Designing a minibinder against InsJ

The target is InsJ, a protein of the Escherichia coli insertion element IS150. Its binding site spans a basic N-terminal region, central loops and helices, an exposed strand and the helix that follows it.

Target sequence: MSKPKYPFEKRLEVVNHYFTTDDGYRIISARFGVPRTQVRTWVALYEKHGEKGLIPKPKGVSADPELRIKVVKAVIEQHMSLNQAAAHFMLAGSGSVARWLKVYEERGEAGLRALKIGTKRNIAISVDPEKAASALELSKDRRIEDLERQVRFLETRLMYLKKLKALAHPTKK

Starting binder, 82 residues: SLIDAAEDMLDGIFGDESDMEEEDDKLKIDAEVDDNEINITIELDKKTGKIKKANMILYSYEDLEDEAIEILSKFIIDYNSQ

This is the structural model for those sequences.
């Protein structure tokens, strides 16, 4: 297991500087040699979770099947947005949440549990500037289709949960 | 600068740990986002100052190719249109 590039003590030092001074992310980034976006991420994690949010995550945390299930259910059942769920569960972004929702839509909890901490694959991507616009358009079209499918799935799930709640608390006429 | 542009335009990849190194007309970005390892190399044309090459190696349990293409393509378009 590799050591984190930024240990907990470094992260806490950066965040404490942010909250005890008027320095913005750019100044702090230059002072501590950390990208601005990294500083912003740590500040957001600290605001949400306190020092706990600054603990470097061990490898494989997002591959944990129980975490994947909790995240998906937070979106579907608790109506969190993808970004809200990512922040709540201390994920680096919403990309994993969207992917796990797609797996859940297609294969349910069994599919989420079957996502393996197996061999990682290298995916090499090269984008030529002259083809960037068409590449972007094609990629966006596929993602829109996937998101529309996820919305329909979530709407159907919500209606099902409303029916279950109505059966548990029947209304007399 | 290219570093500033990368931090502004590629914000979504700077998660758990990240680093950037710029040499002359090349920027290298190494990031870890959850269980994903991301290495980006961006090369500028010396004459025009525009991006002439953008590559990403994504080491992941998941198929994130479409997301990666979108991120790189948008960065190229936005940076080169300035």
């Amino acid at each position: 297991m590799s050591k984190p590039k930024y240990p907990f003590e470094k992260r806490l030092e950066v965040v404490n500087h942010y909250f005890t001074t008027d320095d913005g992310y750019r100044i702090i980034s230059a002072r501590f040699g950390v990208p601005r976006t990294q500083v912003r991420t740590w500040v957001a994690l600290y605001e949400k979770h306190g020092e706990k949010g600054l603990i470097p995550k061990p490898k494989g945390v997002s591959a944990d099947p129980e975490l994947r299930i909790k995240v998906v259910k937070a979106v579907i059942e608790q109506h969190m947005s993808l970004n809200q769920a990512a922040a709540h569960f201390m994920l680096a972004g919403s990309g994993s949440v969207a992917r796990w929702l797609k797996v859940y839509e297609e294969r349910g909890e069994a599919g989420l549990r079957a996502l393996k901490i197996g061999t990682k694959r290298n995916i090499a991507i090269s984008v030529d500037p002259e083809k960037a616009a068409s590449a972007l358009e094609l990629s966006k079209d596929r993602r829109i289709e996937d998101l529309e499918r996820q919305v329909r799935f979530l709407e159907t799930r919500l209606m099902y949960l409303k029916k279950l709640k109505a059966l548990a608390h029947p209304t007399k006429k | 600068s290219l570093i500033d542009a990368a931090e502004d335009m590629l914000d979504g990849i700077f998660g758990d740990e990240s680093d950037m190194e710029e040499e002359d007309d090349k920027l290298k970005i190494d990031a870890e986002v959850d269980d994903n390892e991301i290495n980006i190399t961006i090369e500028l044309d010396k004459k025009t100052g525009k991006i002439k090459k953008a590559n990403m190696i994504l080491y992941s349990y998941e198929d994130l190719e479409d997301e990666a293409i979108e991120i790189l393509s948008k960065f190229i378009i936005d940076y080169n249109s300035q």

All structures and outcomes here come from computation, not from measurement.

At the start, the binder's first helix and strand present acidic side chains to target K5, R11, R26, R36, R40 and K57. Its fourth strand pairs with the target strand from R121 to V127, and its second helix lies along target A132 to R143. Each candidate adds edits to the baseline, the best design so far, and is compared with it. Edits carry forward only when a candidate becomes the baseline.

1. The predicted effect of Y59V+E62D on binding is an improvement. On the fourth strand, valine keeps the tyrosine's contact with target K120 but gives up R121 and N122. In the following loop, D62 retains the hydrogen bond to target W100 and adds a salt bridge to R99, which binder L64 and E67 now reach too. Better pairing around that arginine may outweigh the lost packing. This becomes the baseline.

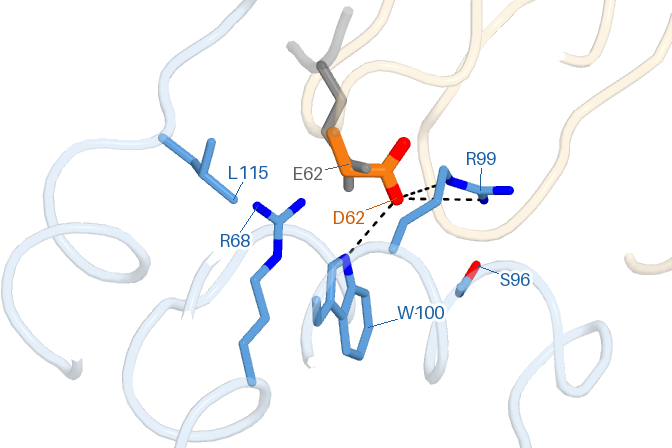
E62D near target R68, R99 and W100, with the old side chain gray, the new one orange and target residues blue. These views use one predicted model apiece and draw its polar contacts as dashes; the text counts only contacts that most of the models share.

2. With E17L+V33T+S60Q+E65Y present, the binder's hold is predicted to loosen greatly. The complex has no reliable modelled arrangement, so only the old contacts offer clues. Binder E17 and E65 form salt bridges with target R11 and R121 respectively, which neither leucine nor tyrosine can replace. Losing those charges is a plausible cause.

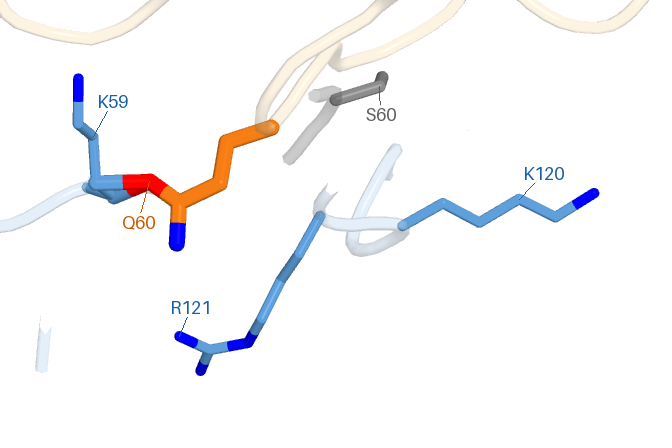
S60Q near target K59, K120 and R121, with the old binder overlaid on the new pose.

3. With I13Y+S18M+E32D+I57H, the modelled binder holds the target more firmly. M18 preserves the first strand's backbone hydrogen bonds to target Y6 and Q38, and position 57 moves its packing from target K120 to A124. D32 loses the salt bridge to target K59, while position 13 has no lasting contact before or after. Binder D62 switches from target R99 to R68. These contacts do not clearly explain the gain, but this becomes the baseline.

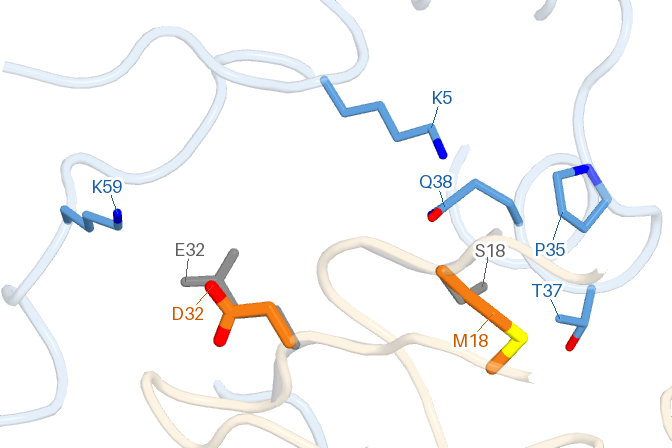
S18M+E32D near target K5, Q38 and K59.

4. With D19Y+D66K+S73V in place, predicted binding is about the same as for the baseline, which stays. Y19 trades a salt bridge with target K5 for packing against K5 and Y6. On the second helix, K66 loses target S139 and R142, and V73 keeps target A132 but not L136. New contacts elsewhere, with target T37 and G93, may compensate.

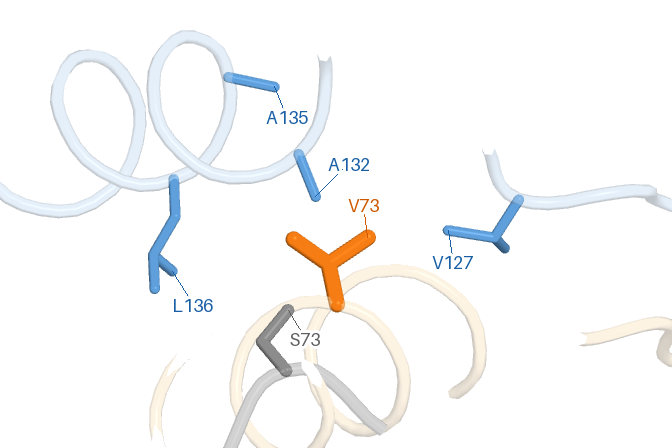
S73V near target V127, A132 and L136.

5. With D4E+M18I+V33P+D62S, the binder is expected to bind less tightly. The longer E4 gains salt bridges to target R26 and R36, but I18 loses the backbone bond to target Y6. P33 leaves target A92, and proline generally suits strands poorly. Binder S62 exchanges target R68 and W100 for a hydrogen bond to R99. Any of these losses could be responsible.

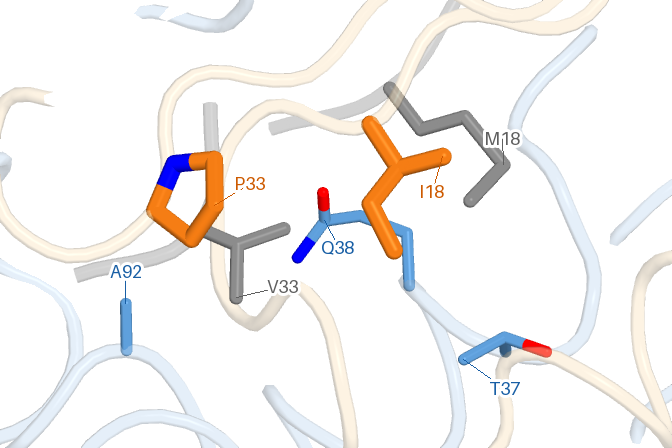
M18I+V33P near target T37, Q38 and A92.

6. Under D4N+E7W+D35W, predicted affinity falls sharply, and the binder cannot be placed with confidence. In the baseline, binder E7 pairs with target R36, while binder D35 hydrogen-bonds to the target backbone from G60 to A63. Bulky, neutral tryptophan probably cannot fill either carboxylate's role.

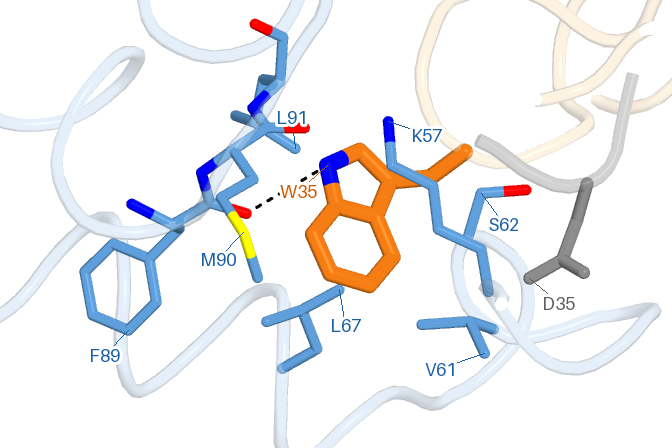
D35W near target K57, V61, S62 and L91.

7. The computed effect of M18V+D34N+M56I+Y61D on binding is neutral, so the baseline stands. V18 and I56 keep their backbone hydrogen bonds, which need no particular side chain. N34 turns the salt bridge with target K57 into a hydrogen bond. D61 sacrifices much of the tyrosine's loop packing but pairs with target R68, perhaps an even trade.

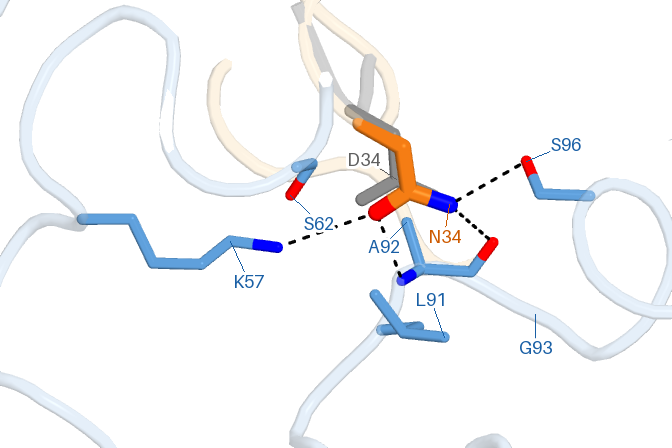
D34N near target K57, A92 and S96.

8. Given D11T+K52M+N55M, the binder's grip is predicted to loosen greatly. T11 loses the salt bridge to target R40, and nearby binder E7 lets go of target R36. M55 replaces a hydrogen bond to target S126 with packing, while position 52 remains peripheral. The first helix's lost charge pairs seem the likeliest cause.

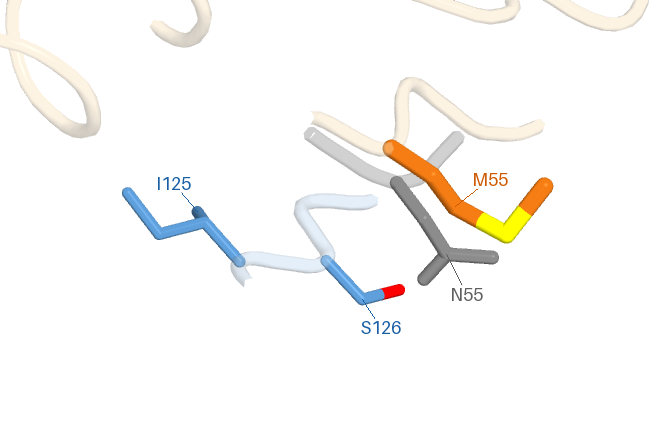
N55M near target I125 and S126.

9. With M56Y+E70Y+S73F, the modelled binder holds the target less firmly. Y56 keeps its backbone pairing with target I125, but Y70 loses the glutamate's salt bridge to target R143 and its packing against L136. The binder shifts, and F73 meets target Q150 and L154 instead of A132 and L136. The aromatic rings may be too large for the original fit between the helices.

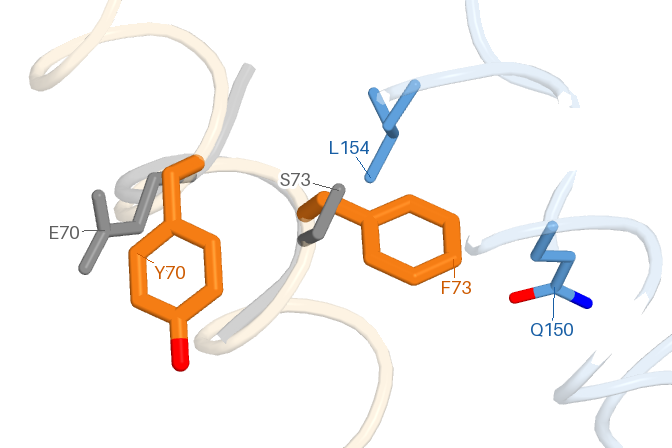
E70Y+S73F with target Q150 and L154, the old binder overlaid on the new pose.

10. With E7N+D16Y+E17R in place, predicted binding is far weaker than for the baseline. The original acids pair with target R36, K57 and R11 respectively. In the shifted complex, N7 has no stable partner, Y16 rests against target A92, and R17 moves to target R40 and T41. Removing negative charge and adding positive charge probably suits this basic surface poorly.

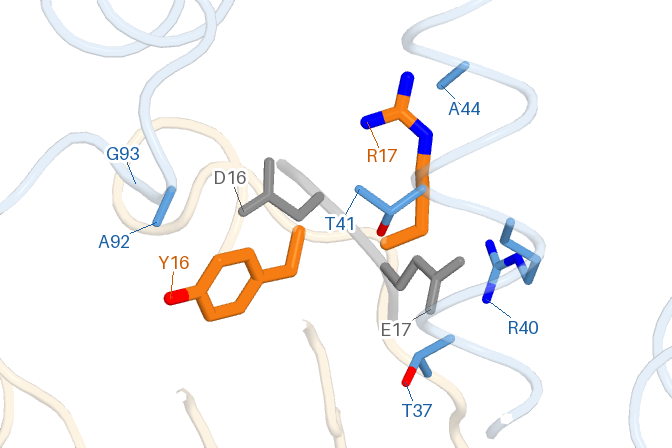
D16Y+E17R near target R40, T41 and A92, with the old binder overlaid on the new pose.

11. With M18Y+K52M+Y61N+L72W, the binder is expected to bind much less tightly. No dependable placement emerges. In the baseline, binder Y61 lies against target A63 and G118 to K120, and binder L72 against target V127. Asparagine offers less packing surface, and large rings at 18 and 72 may crowd the interface, but these effects cannot be separated.

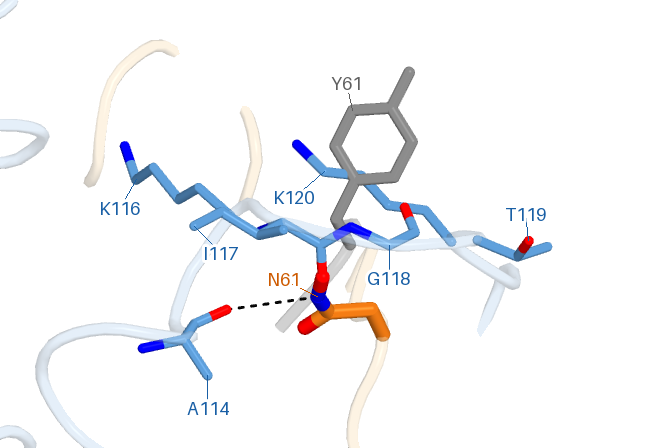
Y61N near target K116 to K120, with the old binder overlaid on the new pose.

12. Under E7W+D16Q+M56I, computed affinity drops steeply. W7 touches target P35 and T37 but loses the salt bridge to R36. Q16 only grazes target Q38 and K57, both of which the aspartate binds. I56 keeps its strand pairing, as in the neutral candidate 7, so suspicion falls on the missing acids.

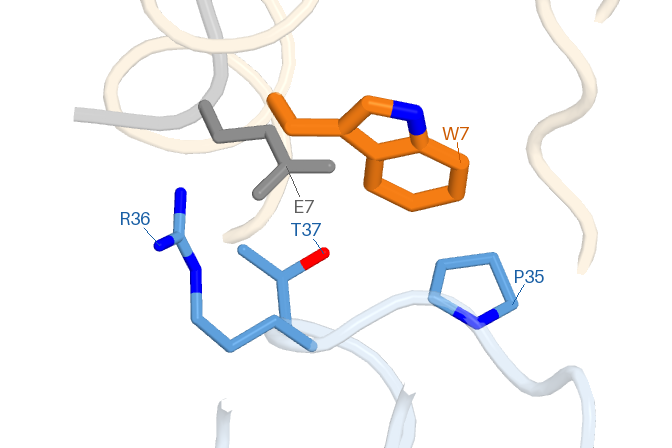
E7W near target P35, R36 and T37.

13. The predicted effect of D4E+N55D+Y61D+D62E on binding is a reduction. Salt bridges form from E4 to target R26, D61 to target K116, and E62 to target R99 and K116, while D55 still bonds to target S126. However, the tyrosine's broad packing goes, as do salt bridges to target K5, K57 and R68. Extra negative charge is apparently not enough, even against a basic target.

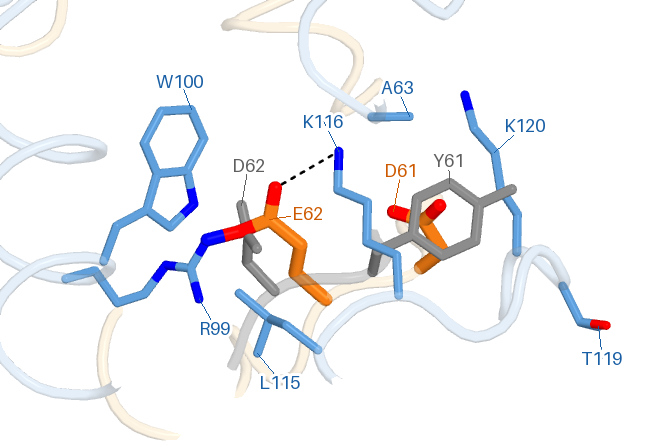
Y61D+D62E near target R99, W100, K116 and K120.

14. With D34I+D62Q+D63E present, the binder's hold is predicted to tighten. All these edits lie in loops. I34 gives up the aspartate's polar bonds and lies against target K57 and K59, whose long side chains offer nonpolar surface. Q62 leaves target R68 and W100 to hydrogen-bond with R107 and the backbone of A114 and I117. E63 forms salt bridges with target R99 and R107, whereas the shorter aspartate scarcely engages the target. Longer reach at 62 and 63 may help, though no edit is isolated. This becomes the baseline.

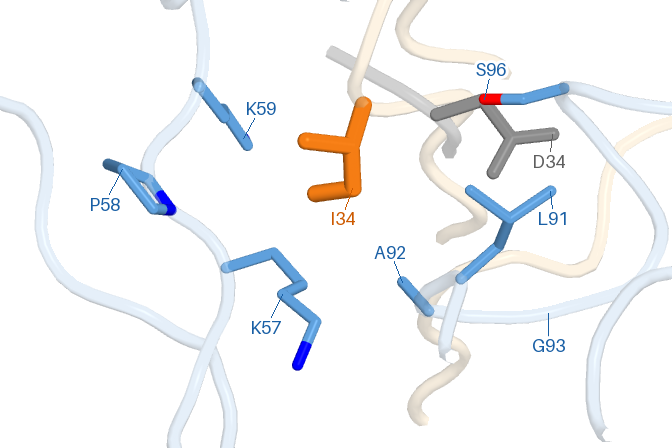
D34I near target K57, K59 and A92.

15. With V33A+I34D+Q62D+S73A, the modelled binder holds the target less firmly. A33 loses the valine's packing against target G95 and S96, while A73 keeps the serine's partners. D34 recovers its earlier polar bonds, and D62 pairs with target R68 and R99 but abandons R107, A114 and I117. Binder E63 remains, suggesting that it does not secure the previous gain regardless of its neighbours.

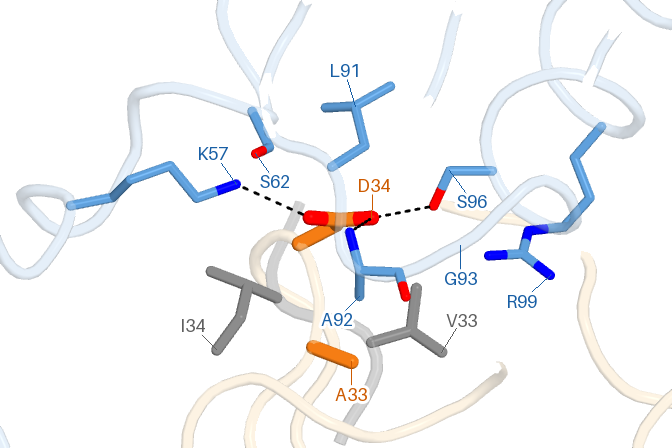
V33A+I34D near target K57, A92 and S96.

16. With G15Q+N36E in place, predicted binding is much weaker than for the baseline. Both loop edits look locally favorable: Q15 hydrogen-bonds to target T37, and E36 turns packing against target R99 into a salt bridge. Yet binder D4 and D11 lose their bridges to target R36 and R40. Glycine sits near target G93 to G95, so a side chain there may disturb how the first helix settles.

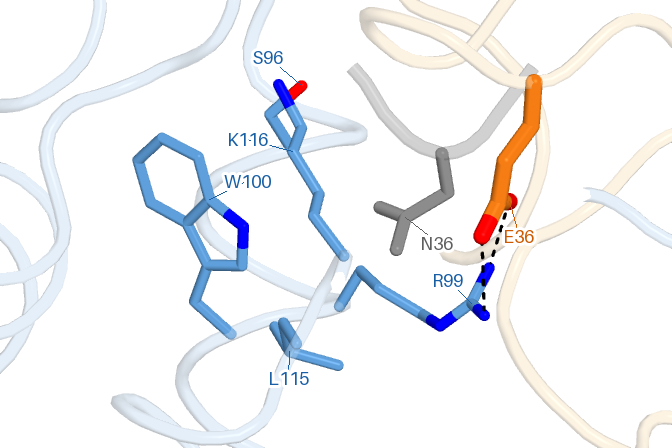
N36E near target S96, R99 and W100.

17. With D16N+Y61D, the binder is expected to bind far less tightly, and its position is uncertain. In the current baseline, binder D16 hydrogen-bonds to the backbone of target G93, G95 and S96, a job asparagine may do less well despite its similar size. Y61D also removes the ring lying along target K116 to G118 and K120. That edit appears in the neutral candidate 7, but on a different baseline, so either could matter here.

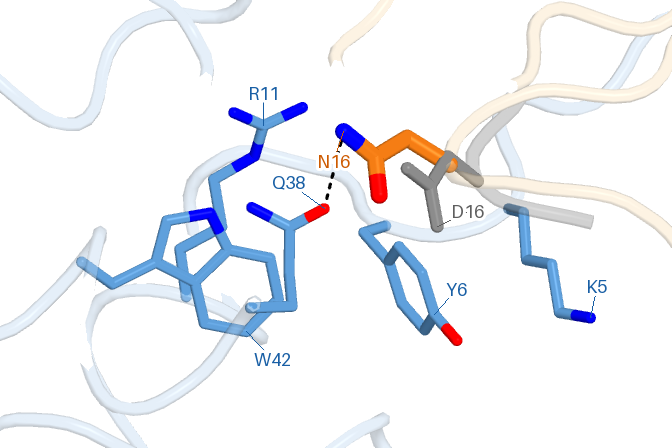
D16N near target K5, Y6, R11 and Q38, with the old binder overlaid on the new pose.

18. Under D8S+D35R, predicted affinity goes down sharply, with no trustworthy structure to inspect. Serine removes the charge that pairs with target R36. Binder D35 in the baseline bridges to target R68 and hydrogen-bonds to A63 and W100, so an arginine there would probably bring both repulsion and crowding.

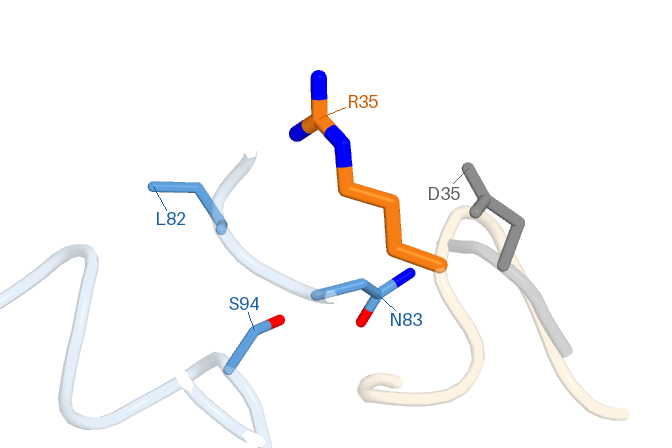
D35R near target L82, N83 and S94, with the old binder overlaid on the new pose.

19. The computed effect of D11T+E17Q+S73Y on binding is a large reduction, and no convincing arrangement is found. The edits remove the acids that pair with target R40 and R11, and put a ring where serine fits against target A132 and L136. Each resembles a change in an earlier unfavorable candidate, so all may contribute.

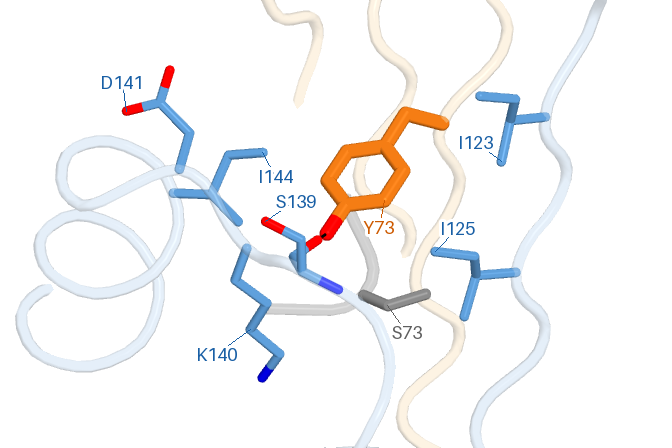
S73Y near target I123, I125, S139 and K140, with the old binder overlaid on the new pose.

The best design is candidate 14, which is predicted to bind far better than the start and has a confidently modelled interface. Relative to the start, it carries I13Y+S18M+E32D+D34I+I57H+Y59V+E62Q+D63E.

Final binder: SLIDAAEDMLDGYFGDEMDMEEEDDKLKIDADVIDNEINITIELDKKTGKIKKANMHLVSYQELEDEAIEILSKFIIDYNSQ

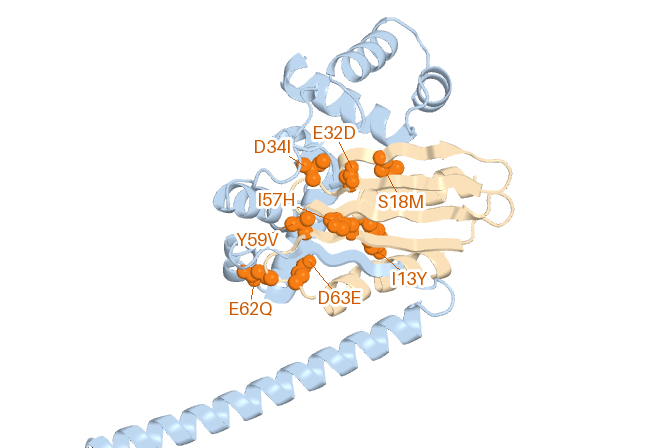
The final complex, with the target pale blue, the binder pale orange and side chains that differ from the start as orange spheres.

The predictions favor a binder with precisely placed acids, although the grouped edits leave each position's share uncertain. Binder E7 and D8 meet target R36, D11 meets target R40, and E17 meets target R11. Binder D16 and D35 bond to the target backbone, with D35 also pairing with target R68. Every candidate that replaces one of these acids fares far worse.

In the binder's loops, the favored combination is nonpolar V33 and I34, aromatic Y61, a hydrogen-bonding Q62, and E63 reaching target R99 and R107. The fourth strand pairs with the target through its backbone at binder positions 54, 56, 58 and 60, and accepts some side-chain variation. On the second helix, the predictions favor keeping E70 opposite target R143, a small residue at 73, and aliphatic I69, L72, I76 and I77 against the target's nonpolar surface from I125 to L136.

The changes to avoid, as modelled, are neutralizing or reversing the key acids, placing large rings at binder positions 7, 35, 70, 72 or 73, and probably replacing G15 or putting proline in the second strand. A new salt bridge is no guarantee of better predicted binding, because it can come with the loss of contacts elsewhere.